Student: What surface does this nanobody cover on its target, a CGNR zinc finger domain-containing protein from Glycomyces?

Target: MANVGNTRAEILARVPLALVNTFHTRRGKTCDDLTAPGQLADWLGSAATELATPLPESALRGVTEDDLRDARELRDAVRSIIAAFVDGRVPDGESRRRLNRRAAAAPGWPQLHWDRMPVREHHSDAPPLSAALAEVAGIAVDLFASEARESITACASPECIRYFAKVDPRRKWCSLECGNRARVTRHYRKHHR

Starting binder: QVQLQESGGGLVQAGGSLRLSCAASGSSFRINSMGWYRQAPGKQRELVAHSFSDGSTYYADSVKGRFTISRDNAKNTVYLQMNSLKPEDTAVYYCNASQMDIFGDEYEYWGQGTQVTVSS

This is the structural model for those sequences.
């Protein structure tokens, strides 16, 4: 790890923000990327590179409506906590309790595997989807319980509700598209510093 | 890996029309935005037209009213209809596309370019 604060903020924020930002806006209208089990499977398949919980293709094919409900509840709890913190408010207790219940739903522990080289593996007795969602919840707990939470910033683009981890203090937008959208078609202005 | 395939360039007389096409292939990720750039000899590459993920568009002043960008999201294909062409429109036209992953990391892709030559 290079600098603890900046490196830790990037690591801890990646998965929780990827989950929260599945709820976003286009032209003032809300869009939700988690409305079917297949969409959750796609999201988990992409997130798996950042998770210790194994998510083989067979587990992803078995995503259920209950898994989707659980993921959406976790997302909405994490988003509510972020929104409160960014606005200078205390997060509501129910969102905190939902986050904690999800984190506790599938306890895991390290195991050492040693064939040719030693490998730390994540073990849980729970089904893979439950273990993965509990892991995501745990990462969010670590994010909020550390100074890394201070990096979480709302996108400055009008009508955008995405959050991002601001490690460059000059960054105002979650994406190049939101930065470009800040320009007016007929009147171009330089990026506000 | 995403690949962009351009087509539709060629030689045309001033006042004529061309339609450029660009198809993106090779990725399951949704393409966020697509657009067209051009580069004339000795000049810097310039943005011509852009189609944002929400369907809104941008046009350079030099082509406004003459060029129309359109997009087929199901085919990940962008089109540039170029009307009332002028010799000043002569350039290599490049397709551009961007993707954003679930983490917010952005990826940018460019086509090989297609020549548009407008004779006077």

Tutor: It covers a mostly helical surface. Binder CDR3 reaches a patch around target Ala18 and Trp43, while CDR2 faces target Glu177 and Arg181. Numbering is sequential along each chain, not an antibody scheme. All structures and binding outcomes here are computed, not measured.

Student: The first step pairs binder substitutions D54F and Y58W. Asp54 lies against target Arg26 and Arg27 and salt-bridges Arg181; Tyr58 has no steady contact. What happens?

Tutor: The pair is inferior by the score and is dropped. Phe54 meets target Thr25, Cys178 and Arg181, and Trp58 meets Val184. Losing an acid among arginines may be the cost, though neither substitution is isolated.

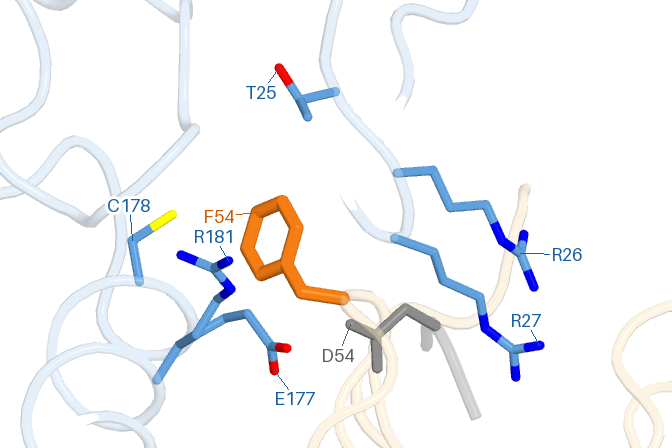
D54F near target Arg26, Arg27 and Arg181, with the old side chain gray, the new one orange and target residues blue. Throughout, dashed lines are the polar contacts of just the one model drawn; only those that persist from model to model count as bonds in the text.

Student: What about D105Y? Binder Asp105 forms a salt bridge with target Arg14.

Tutor: By the score it is inferior, so Asp105 stays. Tyr105 cannot be placed reliably, but a neutral ring cannot form that bridge, which probably matters.

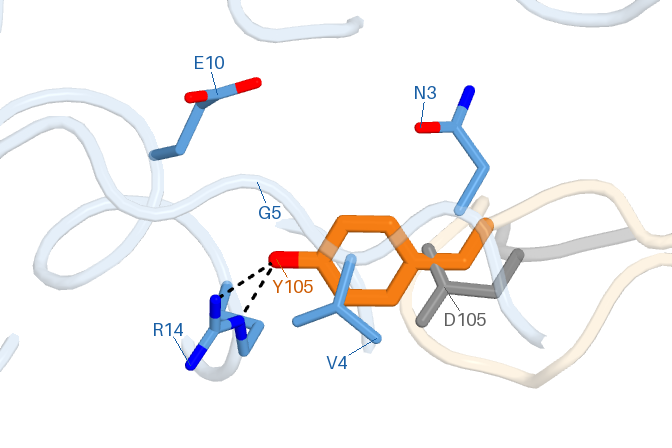
D105Y with target Glu10 and Arg14.

Student: And S56G, where binder Ser56 only grazes target Arg181?

Tutor: That comes out about level and is not kept. Gly56 just brushes target Arg27, suggesting the serine contributes little.

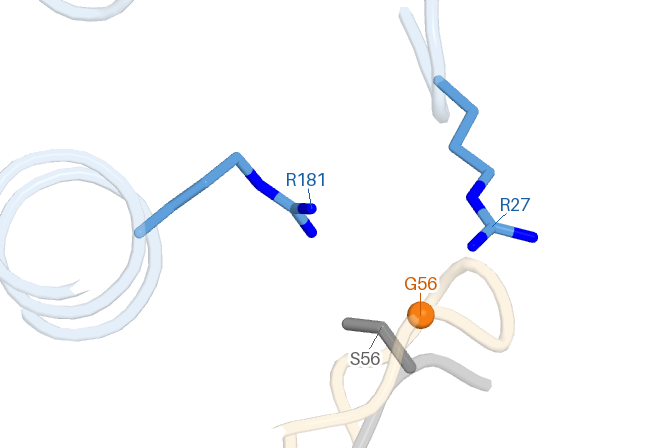
S56G with target Arg27 and Arg181.

Student: Next, S56D comes with I102F. Binder Ile102 rests on target Ala18, Trp43, Ser46 and Ala47.

Tutor: This is superior by the score and becomes the working design. Asp56 salt-bridges target Arg181, and Phe102 covers the same four residues as the isoleucine. The binder shifts: its Met100 and Glu108 reach target Ser175 and Leu176 respectively, while its Phe103 leaves Val15 and Ala18. Charge pairing, a broader hydrophobic surface or both could be responsible.

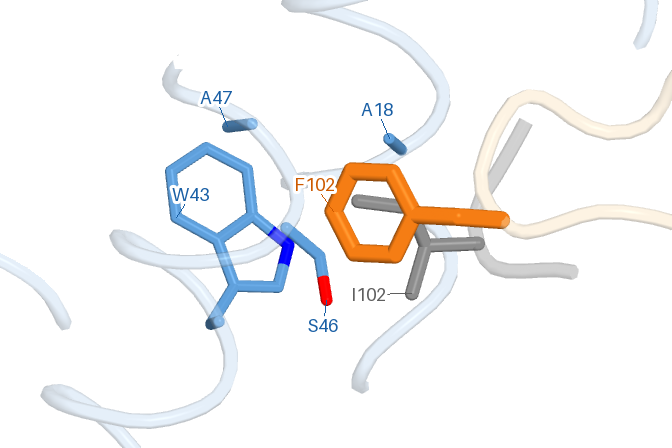
I102F with target Ala18, Trp43, Ser46 and Ala47.

Student: How does E106S fare? Binder Glu106 touches target Ser175 and Leu176 and hydrogen-bonds to the Leu176 backbone.

Tutor: It proves superior by the score and joins the working design. Ser106 keeps both the Leu176 contact and the bond. Binder Tyr58 now touches and hydrogen-bonds to target His187, and binder Asp54 no longer sits close to the like-charged Glu177, though Phe103 loses target Ala47. A shorter side chain may let the binder settle better.

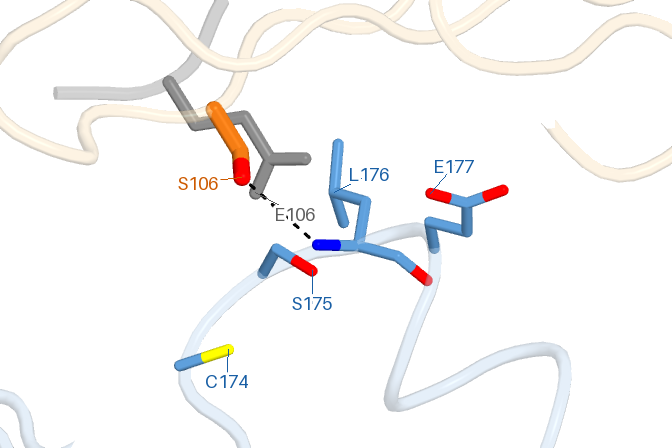
E106S with target Ser175 and Leu176.

Student: Binder Ser98 also rests on target Leu176. What does S98Y do?

Tutor: The score is essentially unchanged, and serine stays. Tyr98 extends to target Glu177 and Asn180, but binder Tyr58 loses its packing on His187 and Glu108 leaves Leu176. The gains and losses may cancel.

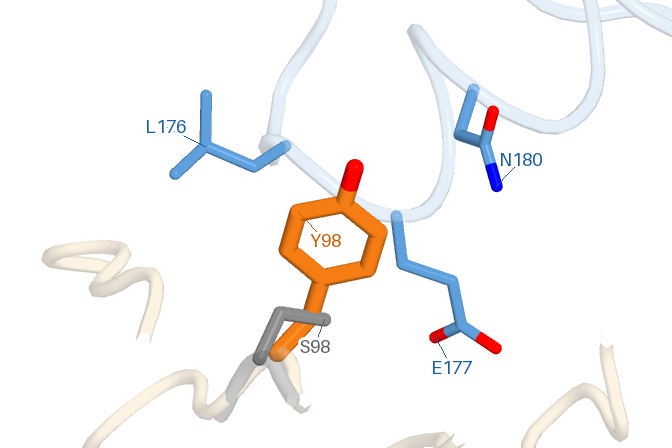
S98Y with target Leu176, Glu177 and Asn180.

Student: And F103S, at the binder ring lying against target Arg14 and Glu50?

Tutor: It is far inferior by the score and is discarded. The model gives no dependable placement for Ser103. The ring probably covers the nonpolar stretches of those long side chains, which serine is too small to do.

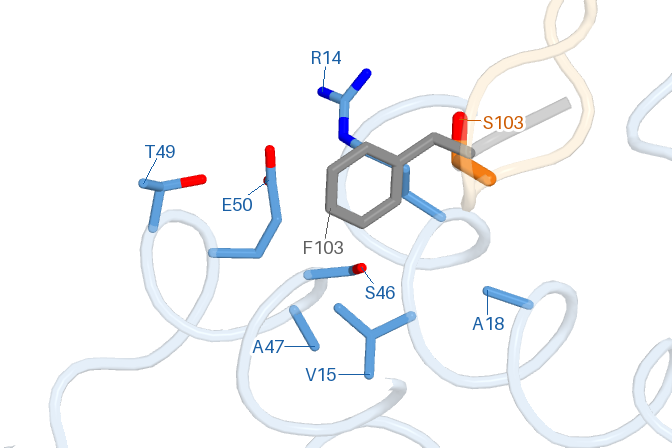
F103S with target Arg14, Ala18 and Glu50.

Student: Now S33A with S106E. Binder Ser33 touches target Glu177, and Ser106 holds the Leu176 backbone.

Tutor: The result is inferior by the score, so both serines remain. Ala33 hardly reaches Glu177, while Glu106 keeps the backbone bond and adds Ser175. Binder His50 gains a hydrogen bond to target Asn180, but Tyr58 loses His187 and Asp54 again nears Glu177. This largely reverses the effects of E106S, hinting at the glutamate, although Ala33 may contribute.

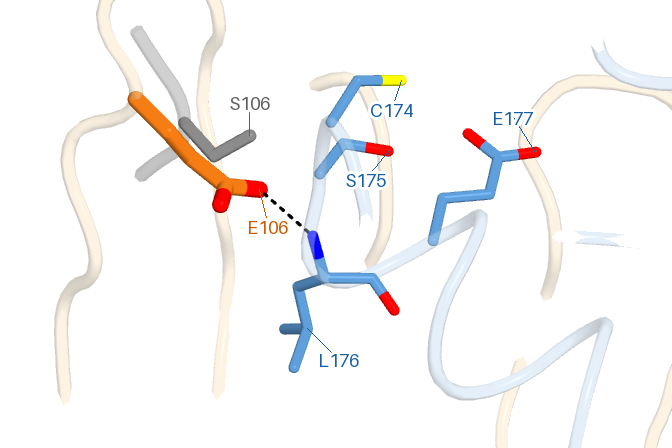
S106E with target Ser175 and Leu176.

Student: What of S53T with F102L? Binder Ser53 hydrogen-bonds to target Glu177 through backbone and side chain, and Phe102 covers the Trp43 patch.

Tutor: By the score they are far inferior, and neither is kept. Thr53 preserves the bonds, but Leu102 misses target Ala47 and binder Ser33 loses Glu177. Leucine may cover the patch less well, or threonine's methyl may disturb its neighbors; the contact changes look small for such a drop.

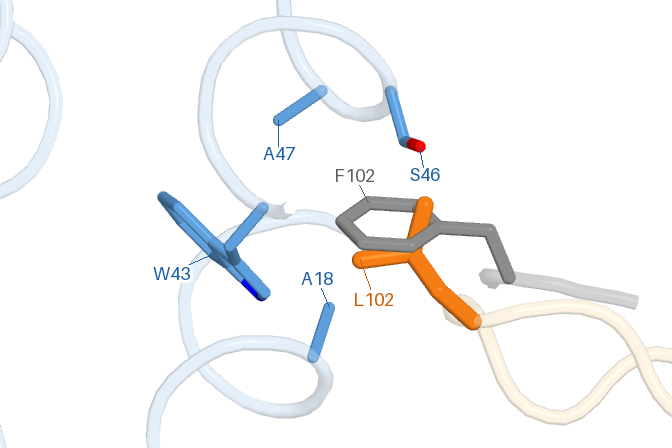
F102L with target Ala18, Trp43, Ser46 and Ala47.

Student: And N32D? Binder Asn32 makes only glancing contact with target Glu177.

Tutor: The two designs score about equally, and asparagine stays. Asp32 puts a negative charge near Glu177, apparently too peripherally to cost much.

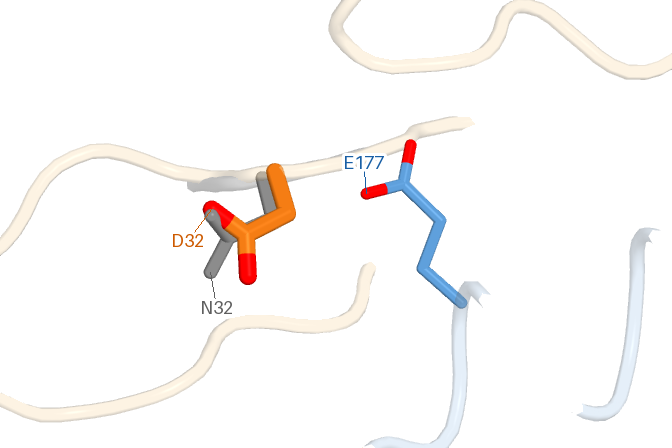
N32D with target Glu177.

Student: Then S33R with S106D, replacing the binder serines on target Glu177 and Leu176?

Tutor: The combination is superior by the score and forms the new working design. Arg33 lies along target Glu177 and Asn180. Asp106 keeps the Leu176 backbone bond and touches Ser175. Binder His50 meets Asn180, though Tyr58 loses its hydrogen bond to His187. Arginine may suit the acidic neighbor, even without a modelled salt bridge, and aspartate is still short, but the credit cannot be divided.

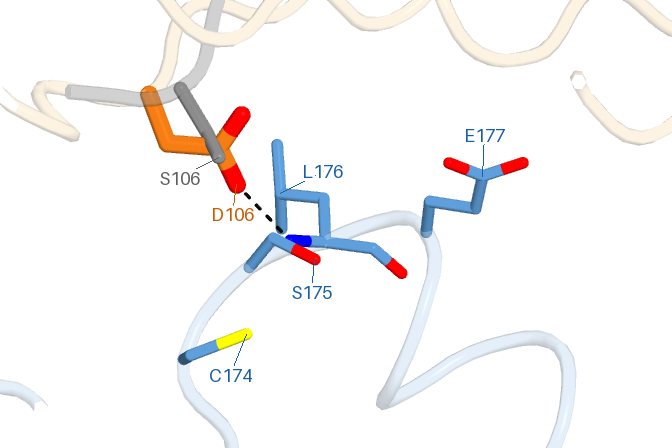
S106D with target Ser175 and Leu176.

Student: How about N32R with S98Y? Binder Asn32 skims target Glu177, and Ser98 touches Leu176.

Tutor: That pairing is far inferior by the score and is set aside. Arg32 salt-bridges Glu177 but approaches the positive target Arg162, while Tyr98 reaches Leu176, Glu177 and Asn180. Repulsion or crowding beside binder Arg33 could outweigh the bridge.

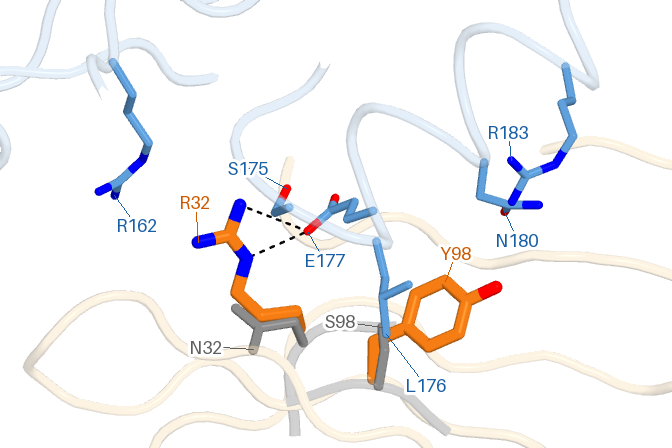
S98Y and N32R with target Arg162, Leu176, Glu177 and Asn180.

Student: What follows from Y58D? Binder Tyr58 now lies against target Val184 and His187.

Tutor: The variant is far inferior by the score, so tyrosine stays. Asp58 keeps Val184 but loses His187, while binder Arg33 gains a hydrogen bond to Asn180. A small charged group is probably a poor replacement for a ring on this partly hydrophobic surface.

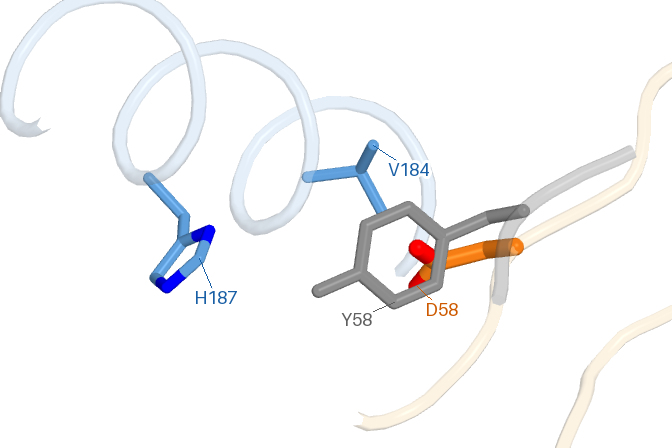
Y58D with target Val184 and His187.

Student: And S98Y alone in the current working design, with binder Ser98 still on target Leu176?

Tutor: This time it is far inferior by the score and is rejected. Tyr98 has no trustworthy placement. Since it was tolerated before Arg33 and Asp106 arrived, it may now compete with them for room, particularly with Arg33 over target Glu177 and Asn180. It could also account for the drop seen alongside N32R.

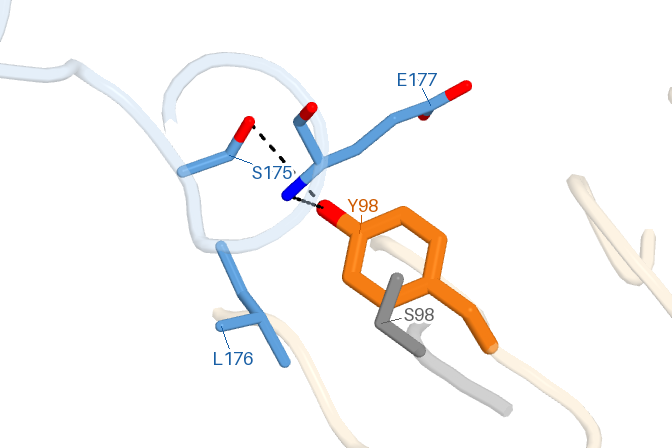
S98Y with target Ser175, Leu176 and Glu177.

Student: What about D54Q with S98Y? Binder Asp54 touches target Arg26 and Arg27, bonds to Arg27 through its backbone and salt-bridges Arg181; Ser98 touches Leu176.

Tutor: By the score this is far inferior, and the working design stands. Neither new residue can be positioned with confidence. Glutamine gives up the charge, but S98Y alone already causes a large drop, so the effect of D54Q is unclear.

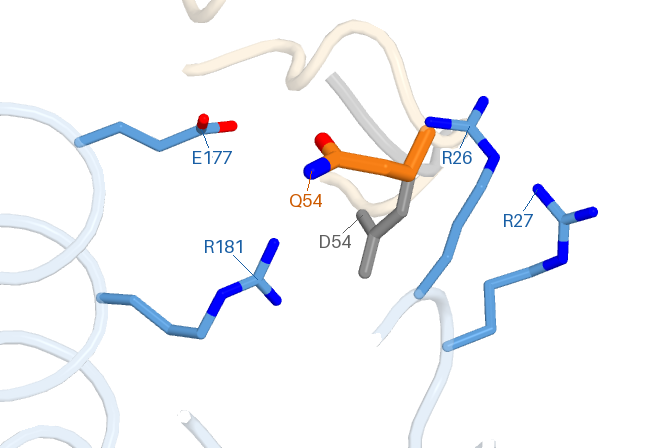
D54Q, with the variant laid onto the earlier design's pose, beside target Arg26, Arg27, Glu177 and Arg181.

Student: Which design is best overall?

Tutor: The one carrying S33R, S56D, I102F and E106D relative to the start. It is far superior by the score to the starting binder, and its predicted interface is moderately confident.

Final binder: QVQLQESGGGLVQAGGSLRLSCAASGSSFRINRMGWYRQAPGKQRELVAHSFSDGDTYYADSVKGRFTISRDNAKNTVYLQMNSLKPEDTAVYYCNASQMDFFGDDYEYWGQGTQVTVSS

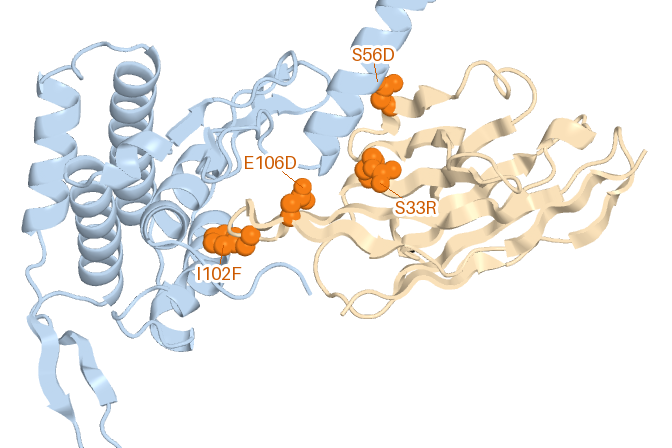
The final complex, with the target pale blue, the binder pale orange and side chains that differ from the start as orange spheres.

Student: So what does this target want from a binder?

Tutor: The predictions favor aromatic rings at binder position 103 against target Arg14 and Glu50, and at 58 against Val184 and His187. They favor an acid at 105 for target Arg14, and a short polar residue at 106 that bonds to the Leu176 backbone.

With less certainty, since these positions were judged in pairs, they favor binder Phe102 on the Trp43 patch, Asp54 and Asp56 facing target Arg181, and Arg33 along Glu177 and Asn180. Binder Phe52 and Ser53 also hold Glu177 in the model.

They disfavor shrinking the rings, trading salt-bridging acids for aromatics, returning to glutamate at 106, and putting a bulky residue at 98 once Arg33 and Asp106 are present.